The target is an OmpA family protein from the PVC group.

Target sequence: MGESLIIEELDGDHALMERFEDGVRVTDVSFDPVGFRYDSYQIDGAEVGKLNRVADYLRGEGGVNLVVEGHCDERGSREYNMSLGEHRALAVRAYLIGLGVDSARIQTRSYGEEKPIDMGHNDAAWTRNRRGEFALYR

Starting nanobody, numbered sequentially along the chain: EVQLVESGGGLVQPGGSLRLSCTASGMTFRIAMMGWYRQAPGNQRELAATISSNGIRIYADSVKGRFTISRDKNTVYLQMNSLKPEDTAVYYCHLYAYDSSGLSYDYWGQGTQVTVSS

Structure prediction before any mutation:
């Protein structure tokens, strides 16, 4: 089934990445989501420990790849929140690369406001929904 | 094929300034993030600064207030002011992009040396 090496004709600066979701979801380990303040993609210092744990895991598990999934609370337009989710995921990716994770092992997705983990319409629910999640694949 | 052409590194005294540039050529797809990572001897590669297609800028805490990233189409610039010896590193241009089919691409430049020494 697998191929040992197929990249010769793509050598150089080409770095096409297969969609990691096409692989097998890793479910025996999980990581706490990174939280975000309202309307922000900035990673607070209090959240950095979560990213360190993800980075440590990935460096120790060479066969596992990561998708960072960006999410928003319901306030704002769907289009705006798709963009905000994308930037949240990109910020997390940039941080993990800075922690030593190979960039070829991290992809990003945005779900905007479409996949809340708390369906409430209050500050507590919105806080939980503003997040970057970690999906692992092999 | 996509190529990243870097320039602007060099030797500078503490407190000095340098301006890095990186141009992506051969682009047929949407750039999501473009920026700079740096690696000092014996250290892991770390973020310096990166900028999104919408102009959102992300800086490492260690460079905030001293470095400014900017982007003009497929060229990214890093203005580095008030340089310190701890800024000494190889600075790598980095690009993350999507093509029209939604597939992702990740490119690294060859790096440019920045040396800050008295």
């Amino acid at each position: 089934m697998g191929e040992s090496l197929i990249i010769e004709e793509l050598d150089g600066d080409h770095a096409l990445m297969e969609r990691f979701e096409d692989g097998v979801r890793v479910t025996d380990v999980s990581f706490d989501p990174v939280g975000f303040r309202y309307d922000s993609y900035q990673i607070d210092g209090a959240e950095v420990g979560k990213l360190n744990r993800v980075a440590d895991y990935l460096r120790g598990e060479g066969g596992v790849n990561l998708v960072v999934e960006g999410h928003c609370d319901e306030r704002g337009s769907r289009e705006y929140n798709m963009s905000l989710g994308e930037h949240r995921a990109l910020a997390v990716r940039a941080y993990l690369i800075g922690l030593g994770v190979d960039s070829a092992r991290i992809q990003t997705r945005s779900y905007g406001e479409e996949k809340p983990i708390d369906m409430g319409h209050n500050d507590a629910a919105w806080t939980r929904n503003r997040r970057g999640e970690f999906a692992l694949y092999r | 094929e996509v190529q990243l052409v870097e320039s602007g590194g060099g030797l500078v005294q503490p407190g000095g300034s340098l301006r890095l540039s990186c141009t992506a050529s051969g682009m047929t797809f949407r750039i999501a993030m473009m920026g700079w990572y740096r690696q000092a001897p014996g250290n892991q590669r770390e973020l310096a600064a990166t900028i999104s297609s919408n102009g959102i800028r992300i800086y490492a805490d260690s460079v905030k207030g001293r470095f400014t990233i900017s982007r003009d189409k497929n060229t990214v610039y890093l203005q580095m002011n008030s340089l310190k010896p701890e800024d000494t590193a190889v600075y790598y241009c980095h690009l993350y992009a999507y093509d029209s089919s939604g597939l992702s691409y990740d490119y690294w430049g060859q790096g440019t040396q920045v040396t800050v020494s008295s």

Nothing here has been tested at the bench: every structure and every effect on binding is a computed prediction.

## Positions 52, 105 and 106

The starting nanobody is our reference. The first mutant has alanine in place of Ser52, tryptophan in place of Tyr105 and histidine in place of Asp106. On the target, Ser52 hydrogen-bonds to His87, Tyr105 rests against Leu16, and Asp106 forms a salt bridge with Arg93 and a hydrogen bond with Ser103.

Predicted affinity declines. The mutant cannot be placed reliably on the target. Losing polar partners may matter, but the three replacements cannot be judged separately.

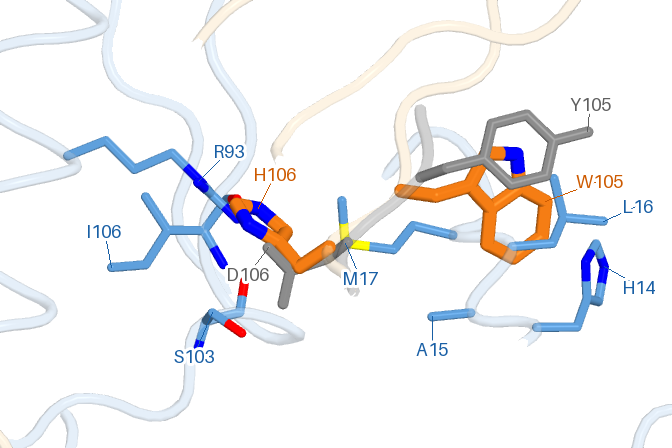
Histidine at 106 and tryptophan at 105 near the target's Leu16, Arg93 and Ser103, overlaid on the reference pose, with old side chains gray, new ones orange and target residues blue. Here and below, any dashes link polar atoms that lie close in one sampled model; some don't hold up in repeat predictions, and the text doesn't count them.

## Positions 56, 58 and 106

This mutant has arginine in place of Ile56, serine in place of Ile58 and glutamate in place of the salt-bridging Asp106. Both isoleucines sit in CDR2, the first against the target's Tyr41 and His87, the second against its Ala91.

With these in place, the binder is expected to bind worse, and no dependable pose emerges. Glutamate keeps the charge, so its extra length or the loss of two hydrophobic side chains could be responsible.

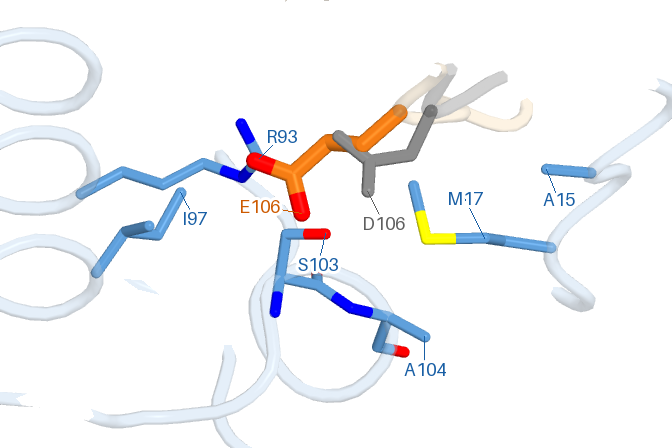
Glutamate at 106, overlaid on the reference pose near the target's Met17, Arg93 and Ser103.

## Positions 101 and 103

In CDR3, asparagine goes in place of both Ser101, which has no lasting target contact, and Leu103, which lies against the target's Leu16.

Once these are adopted, the binder is predicted to bind more tightly, and this mutant becomes the reference. Asn103 still meets Leu16, while Asn101 grazes the target's Arg19. The binder shifts, bringing its Tyr96 against the target's Thr108 and costing its Tyr37 a hydrogen bond to the target's Ala94 backbone. The gain may come from this repositioning.

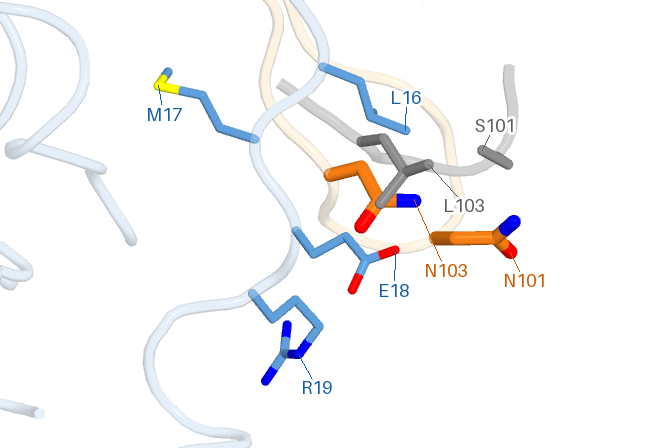
Asparagines at 101 and 103 beside the target's Leu16 to Arg19.

## Positions 28, 33 and 58

Next come serine in place of Thr28, alanine in place of Met33 and valine in place of Ile58. Thr28 has no stable contact, Met33 leans on the target's Leu90, and Ile58 now touches its Tyr41 and Ala91.

Together they greatly reinforce the modelled interaction, giving a new reference. Ser28 stays uninvolved, Ala33 brushes the target's Arg93, and Val58 settles against its Ala94 and Ile97. In the shifted pose, the binder's Ser52 leaves the target's His87, while Asn54 and Tyr37 gain hydrogen bonds to the target's Tyr41 and Ser103, respectively. Smaller side chains may let the binder seat better against the helix, though no single replacement can claim the credit.

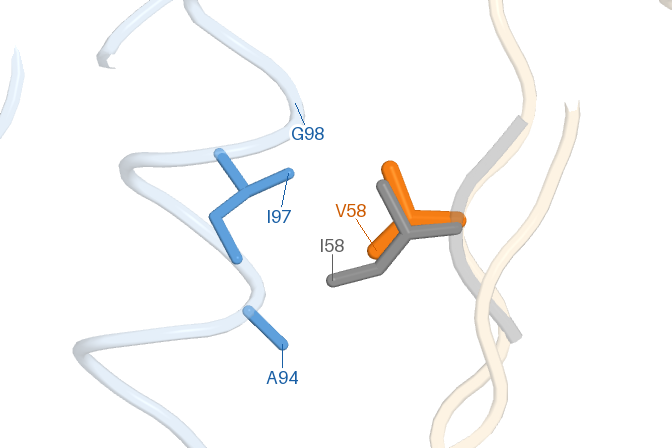
Valine at 58 by the target's Ala94, Ile97 and Gly98, with the earlier binder overlaid on the new pose.

## Position 103

Leucine returns in place of Asn103, which contacts the target's Leu16.

Relative to the reference, the predicted interaction is much weaker, with no trustworthy pose. Pairing two leucines sounds attractive, but asparagine may be doing something else, such as supporting the shape of CDR3.

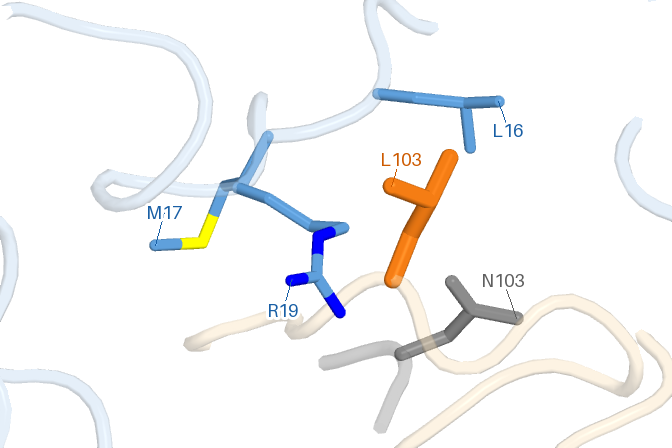
Leucine at 103 with the target's Leu16, Met17 and Arg19.

## Position 106

Here leucine goes in place of Asp106. In the current reference, this aspartate touches the target's Met17 and makes a backbone-to-backbone hydrogen bond with its Ala15.

Predicted affinity falls sharply. Leu106 finds no lasting partner, the binder moves, and hydrogen bonds from its Tyr37 to the target's Ser103 and from its Ser104 to the target's Arg109 disappear. Leucine has the same backbone atoms, so the aspartate side chain probably helps hold the loop in position.

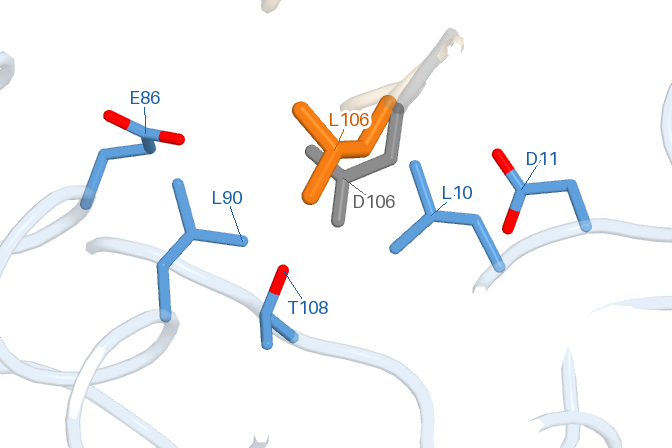
Leucine at 106 with the target's Leu10, Asp11, Glu86, Leu90 and Thr108, the earlier binder overlaid on the new pose.

## Position 30

This mutant puts serine in place of Arg30, a CDR1 residue that forms a salt bridge with the target's Glu86.

With serine there, the binder is expected to bind about the same, and the reference keeps arginine. Ser30 makes no regular contact, so the bridge seems to add little, perhaps because water solvates both charges well.

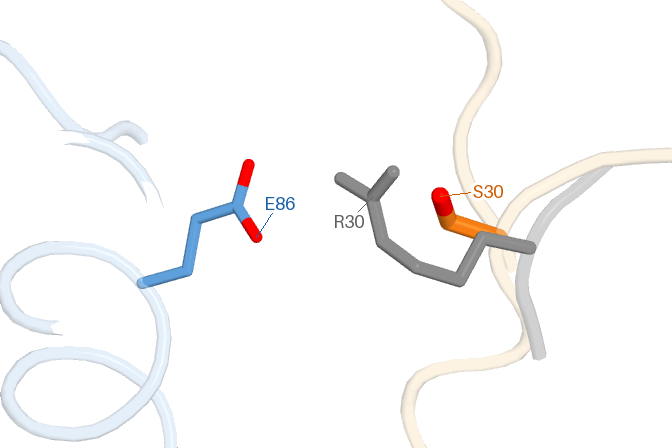
Serine at 30 and the target's Glu86.

## Positions 32, 54 and 101

Now we have serine in place of Ala32, aspartate in place of Asn54 and glycine in place of Asn101. On the target, Ala32 touches Leu90, Asn54 nestles against and hydrogen-bonds with Tyr41 and His87, and Asn101 skims Arg19.

The resulting binder is predicted to bind far more loosely. Ser32 and Gly101 hold no contacts. Asp54 stays beside His87 and bonds to the target's Ser83, but loses Tyr41 as the pose moves. Added polarity near Leu90, a new charge and a floppier loop are all possible causes.

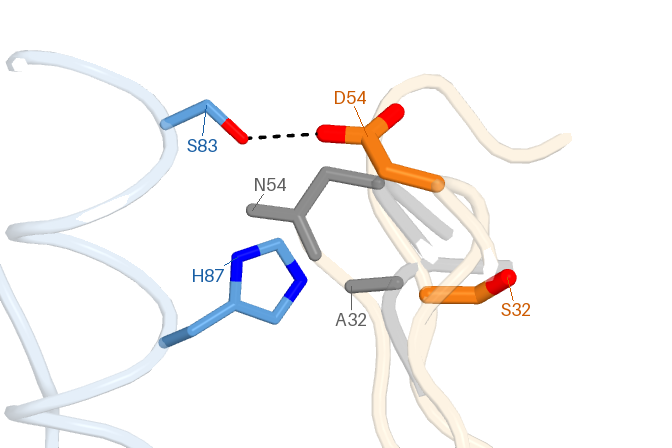
Aspartate at 54 and serine at 32 with the target's Ser83 and His87, the earlier binder overlaid on the new pose.

## Positions 98 and 106

Arginine goes in place of Tyr98, which lies against the target's Glu86 and Thr108, and asparagine in place of Asp106, the partner of its Ala15 and Met17.

The pair badly undermines the modelled interaction. Arg98 bridges to Glu86 and bonds to the Thr108 backbone, but sits close to the target's positive Arg109. Asn106 loses the Ala15 bond, and the binder's Arg30 loses its bridge as the pose shifts. Charge repulsion, a displaced loop or both may outweigh the new bonds.

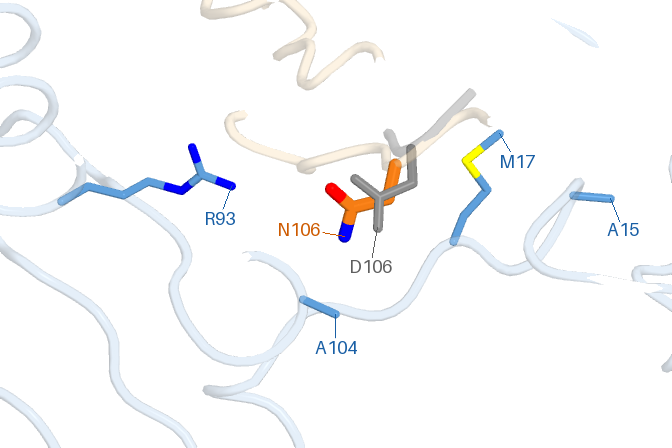
Asparagine at 106 near the target's Ala15, Met17, Arg93 and Ala104.

## Position 103 again

This time it is valine in place of Asn103, the neighbor of the target's Leu16.

Compared with the reference, the predicted interaction is far weaker. Val103 meets the target's Arg19 instead. The shifted binder regains the bridge from Asp106 to the target's Arg93, but loses backbone hydrogen bonds from Ser104 to the target's Met17 and from Asn54 to its Tyr41. Taken with leucine, this suggests that the loop sits better with asparagine than with an aliphatic side chain.

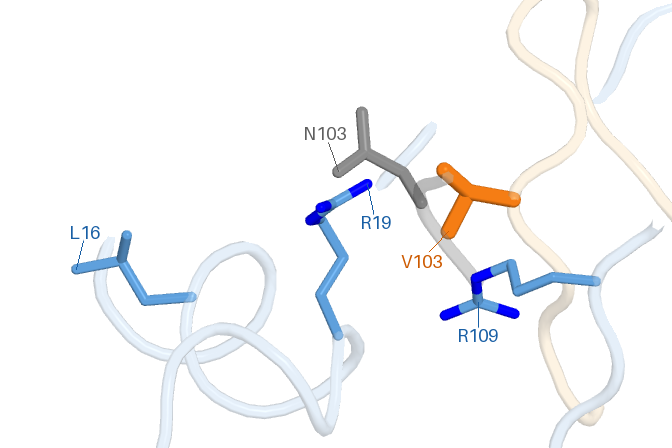
Valine at 103 with the target's Leu16, Arg19 and Arg109.

## Position 106 again

Tryptophan goes in place of Asp106, which lies along the target's Ala15 and Met17.

Computed affinity drops steeply, and the binder has no convincing placement. As with leucine, a larger, uncharged side chain seems unable to keep this part of CDR3 aligned.

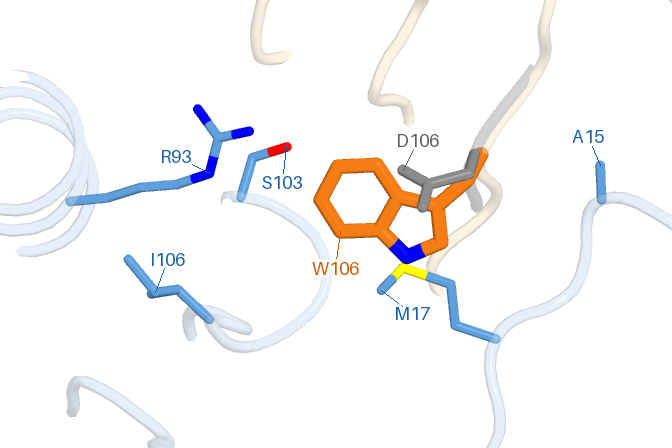
Tryptophan at 106, overlaid on the reference pose near the target's Ala15, Met17 and Arg93.

## Positions 33, 96 and 105

This mutant has leucine in place of Ala33, tryptophan in place of Tyr96 and phenylalanine in place of Tyr105. On the target, Ala33 just reaches Arg93 and Tyr105 covers Ala15 and Leu16. Tyr96 contacts Met17, Leu90 and Arg93 and hydrogen-bonds to Thr108.

With all three present, the binder is expected to bind much worse, and its pose is uncertain. Extra bulk at 33 and 96 may crowd the interface, and tryptophan lacks tyrosine's hydroxyl.

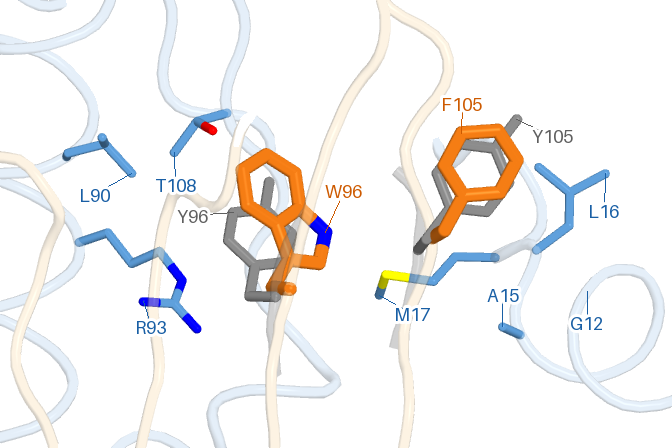
Tryptophan at 96 and phenylalanine at 105, overlaid on the reference pose near the target's Ala15, Leu16, Met17, Leu90 and Thr108.

## Positions 96, 105 and 106

Here aspartate goes in place of Tyr96, leucine in place of Tyr105 and tyrosine in place of Asp106. Between them, the old residues line the target's loop from Ala15 to Met17 and reach its Leu90, Arg93 and Thr108.

This binder is predicted to hold on far more loosely and cannot be positioned with any certainty. Removing two aromatic rings probably costs packing, though changing Asp106 might be enough by itself.

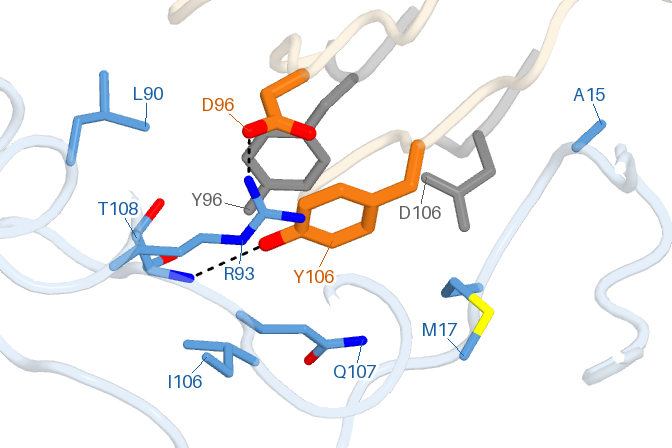
Aspartate at 96 and tyrosine at 106 with the target's Ala15, Met17, Leu90, Arg93 and Thr108.

## Position 98

Phenylalanine goes in place of Tyr98, removing the hydroxyl from a ring that rests against the target's Glu86 and Thr108.

The replacement reinforces the modelled interaction, and this mutant becomes the reference. Phe98 touches both residues only lightly, and the binder's Ser104 loses contact with the target's Gln107. These contacts do not explain the gain. One possibility is that the hydroxyl paid a price for leaving water without finding a bonding partner.

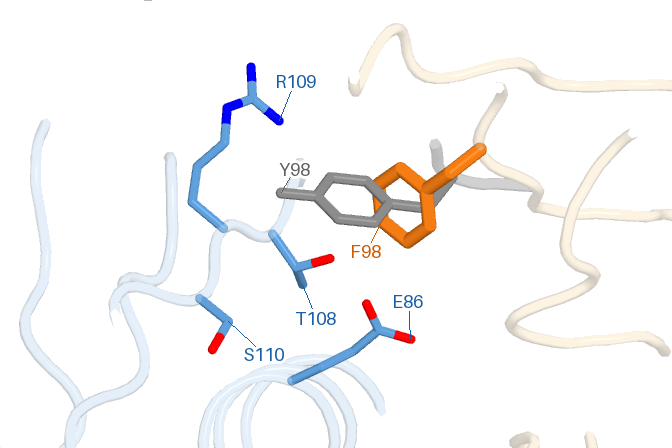
Phenylalanine at 98 near the target's Glu86, Thr108, Arg109 and Ser110.

## Positions 31 and 96

Valine goes in place of Ile31, which has no persistent contact, and asparagine in place of Tyr96, which spans the target's Met17, Leu90, Arg93 and Thr108.

Against the reference, the predicted interaction is much weaker, and no reliable pose is found. Asparagine is probably too short to span those residues, although an effect of Val31 cannot be excluded.

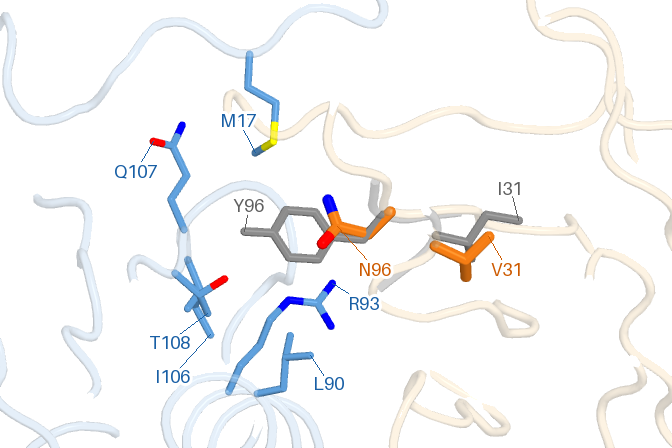
Asparagine at 96 and valine at 31, overlaid on the reference pose with the target's Met17, Leu90, Arg93 and Thr108.

## What this target wants

The best design carries Ser28, Ala33, Val58, Phe98, Asn101 and Asn103. It is predicted to bind far better than the starting nanobody, with a confidently modelled interface.

Final sequence: EVQLVESGGGLVQPGGSLRLSCTASGMSFRIAAMGWYRQAPGNQRELAATISSNGIRVYADSVKGRFTISRDKNTVYLQMNSLKPEDTAVYYCHLYAFDSNGNSYDYWGQGTQVTVSS

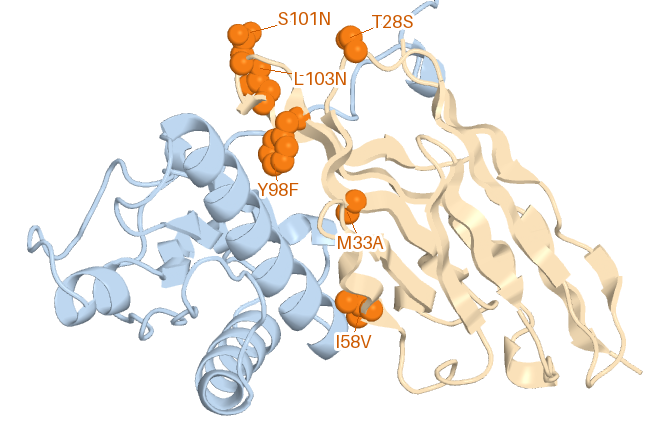
The final complex, with the target pale blue, the binder pale orange and side chains that differ from the start as orange spheres.

The predictions favor a CDR3 that runs along the target's Ala15 to Met17, with backbone hydrogen bonds from the binder's Ser104 and Asp106 and packing from its Tyr105 and Tyr107. Asparagine at 103 and aspartate at 106 have direct support, since every single replacement tried at either is far worse. Phenylalanine is preferred to tyrosine at 98. Tyr96 appears central, combining a broad ring with hydrogen bonds to the target's Thr108, though it was only ever changed alongside other residues.

Against the target's helix, the favored design uses compact hydrophobic side chains: Ala32, Ala33, Ile56 and Val58. Its Asn54 bonds to the target's Tyr41 and His87, and its Tyr37 to the target's Ser103.

The predictions argue against aliphatic side chains at binder position 103, bulky ones at 106 and, less certainly, any change at 96. They also give little reason to chase salt bridges: the one from Arg30 is dispensable, and mutants that gain one while disturbing the CDR3 backbone pairing are expected to bind much worse.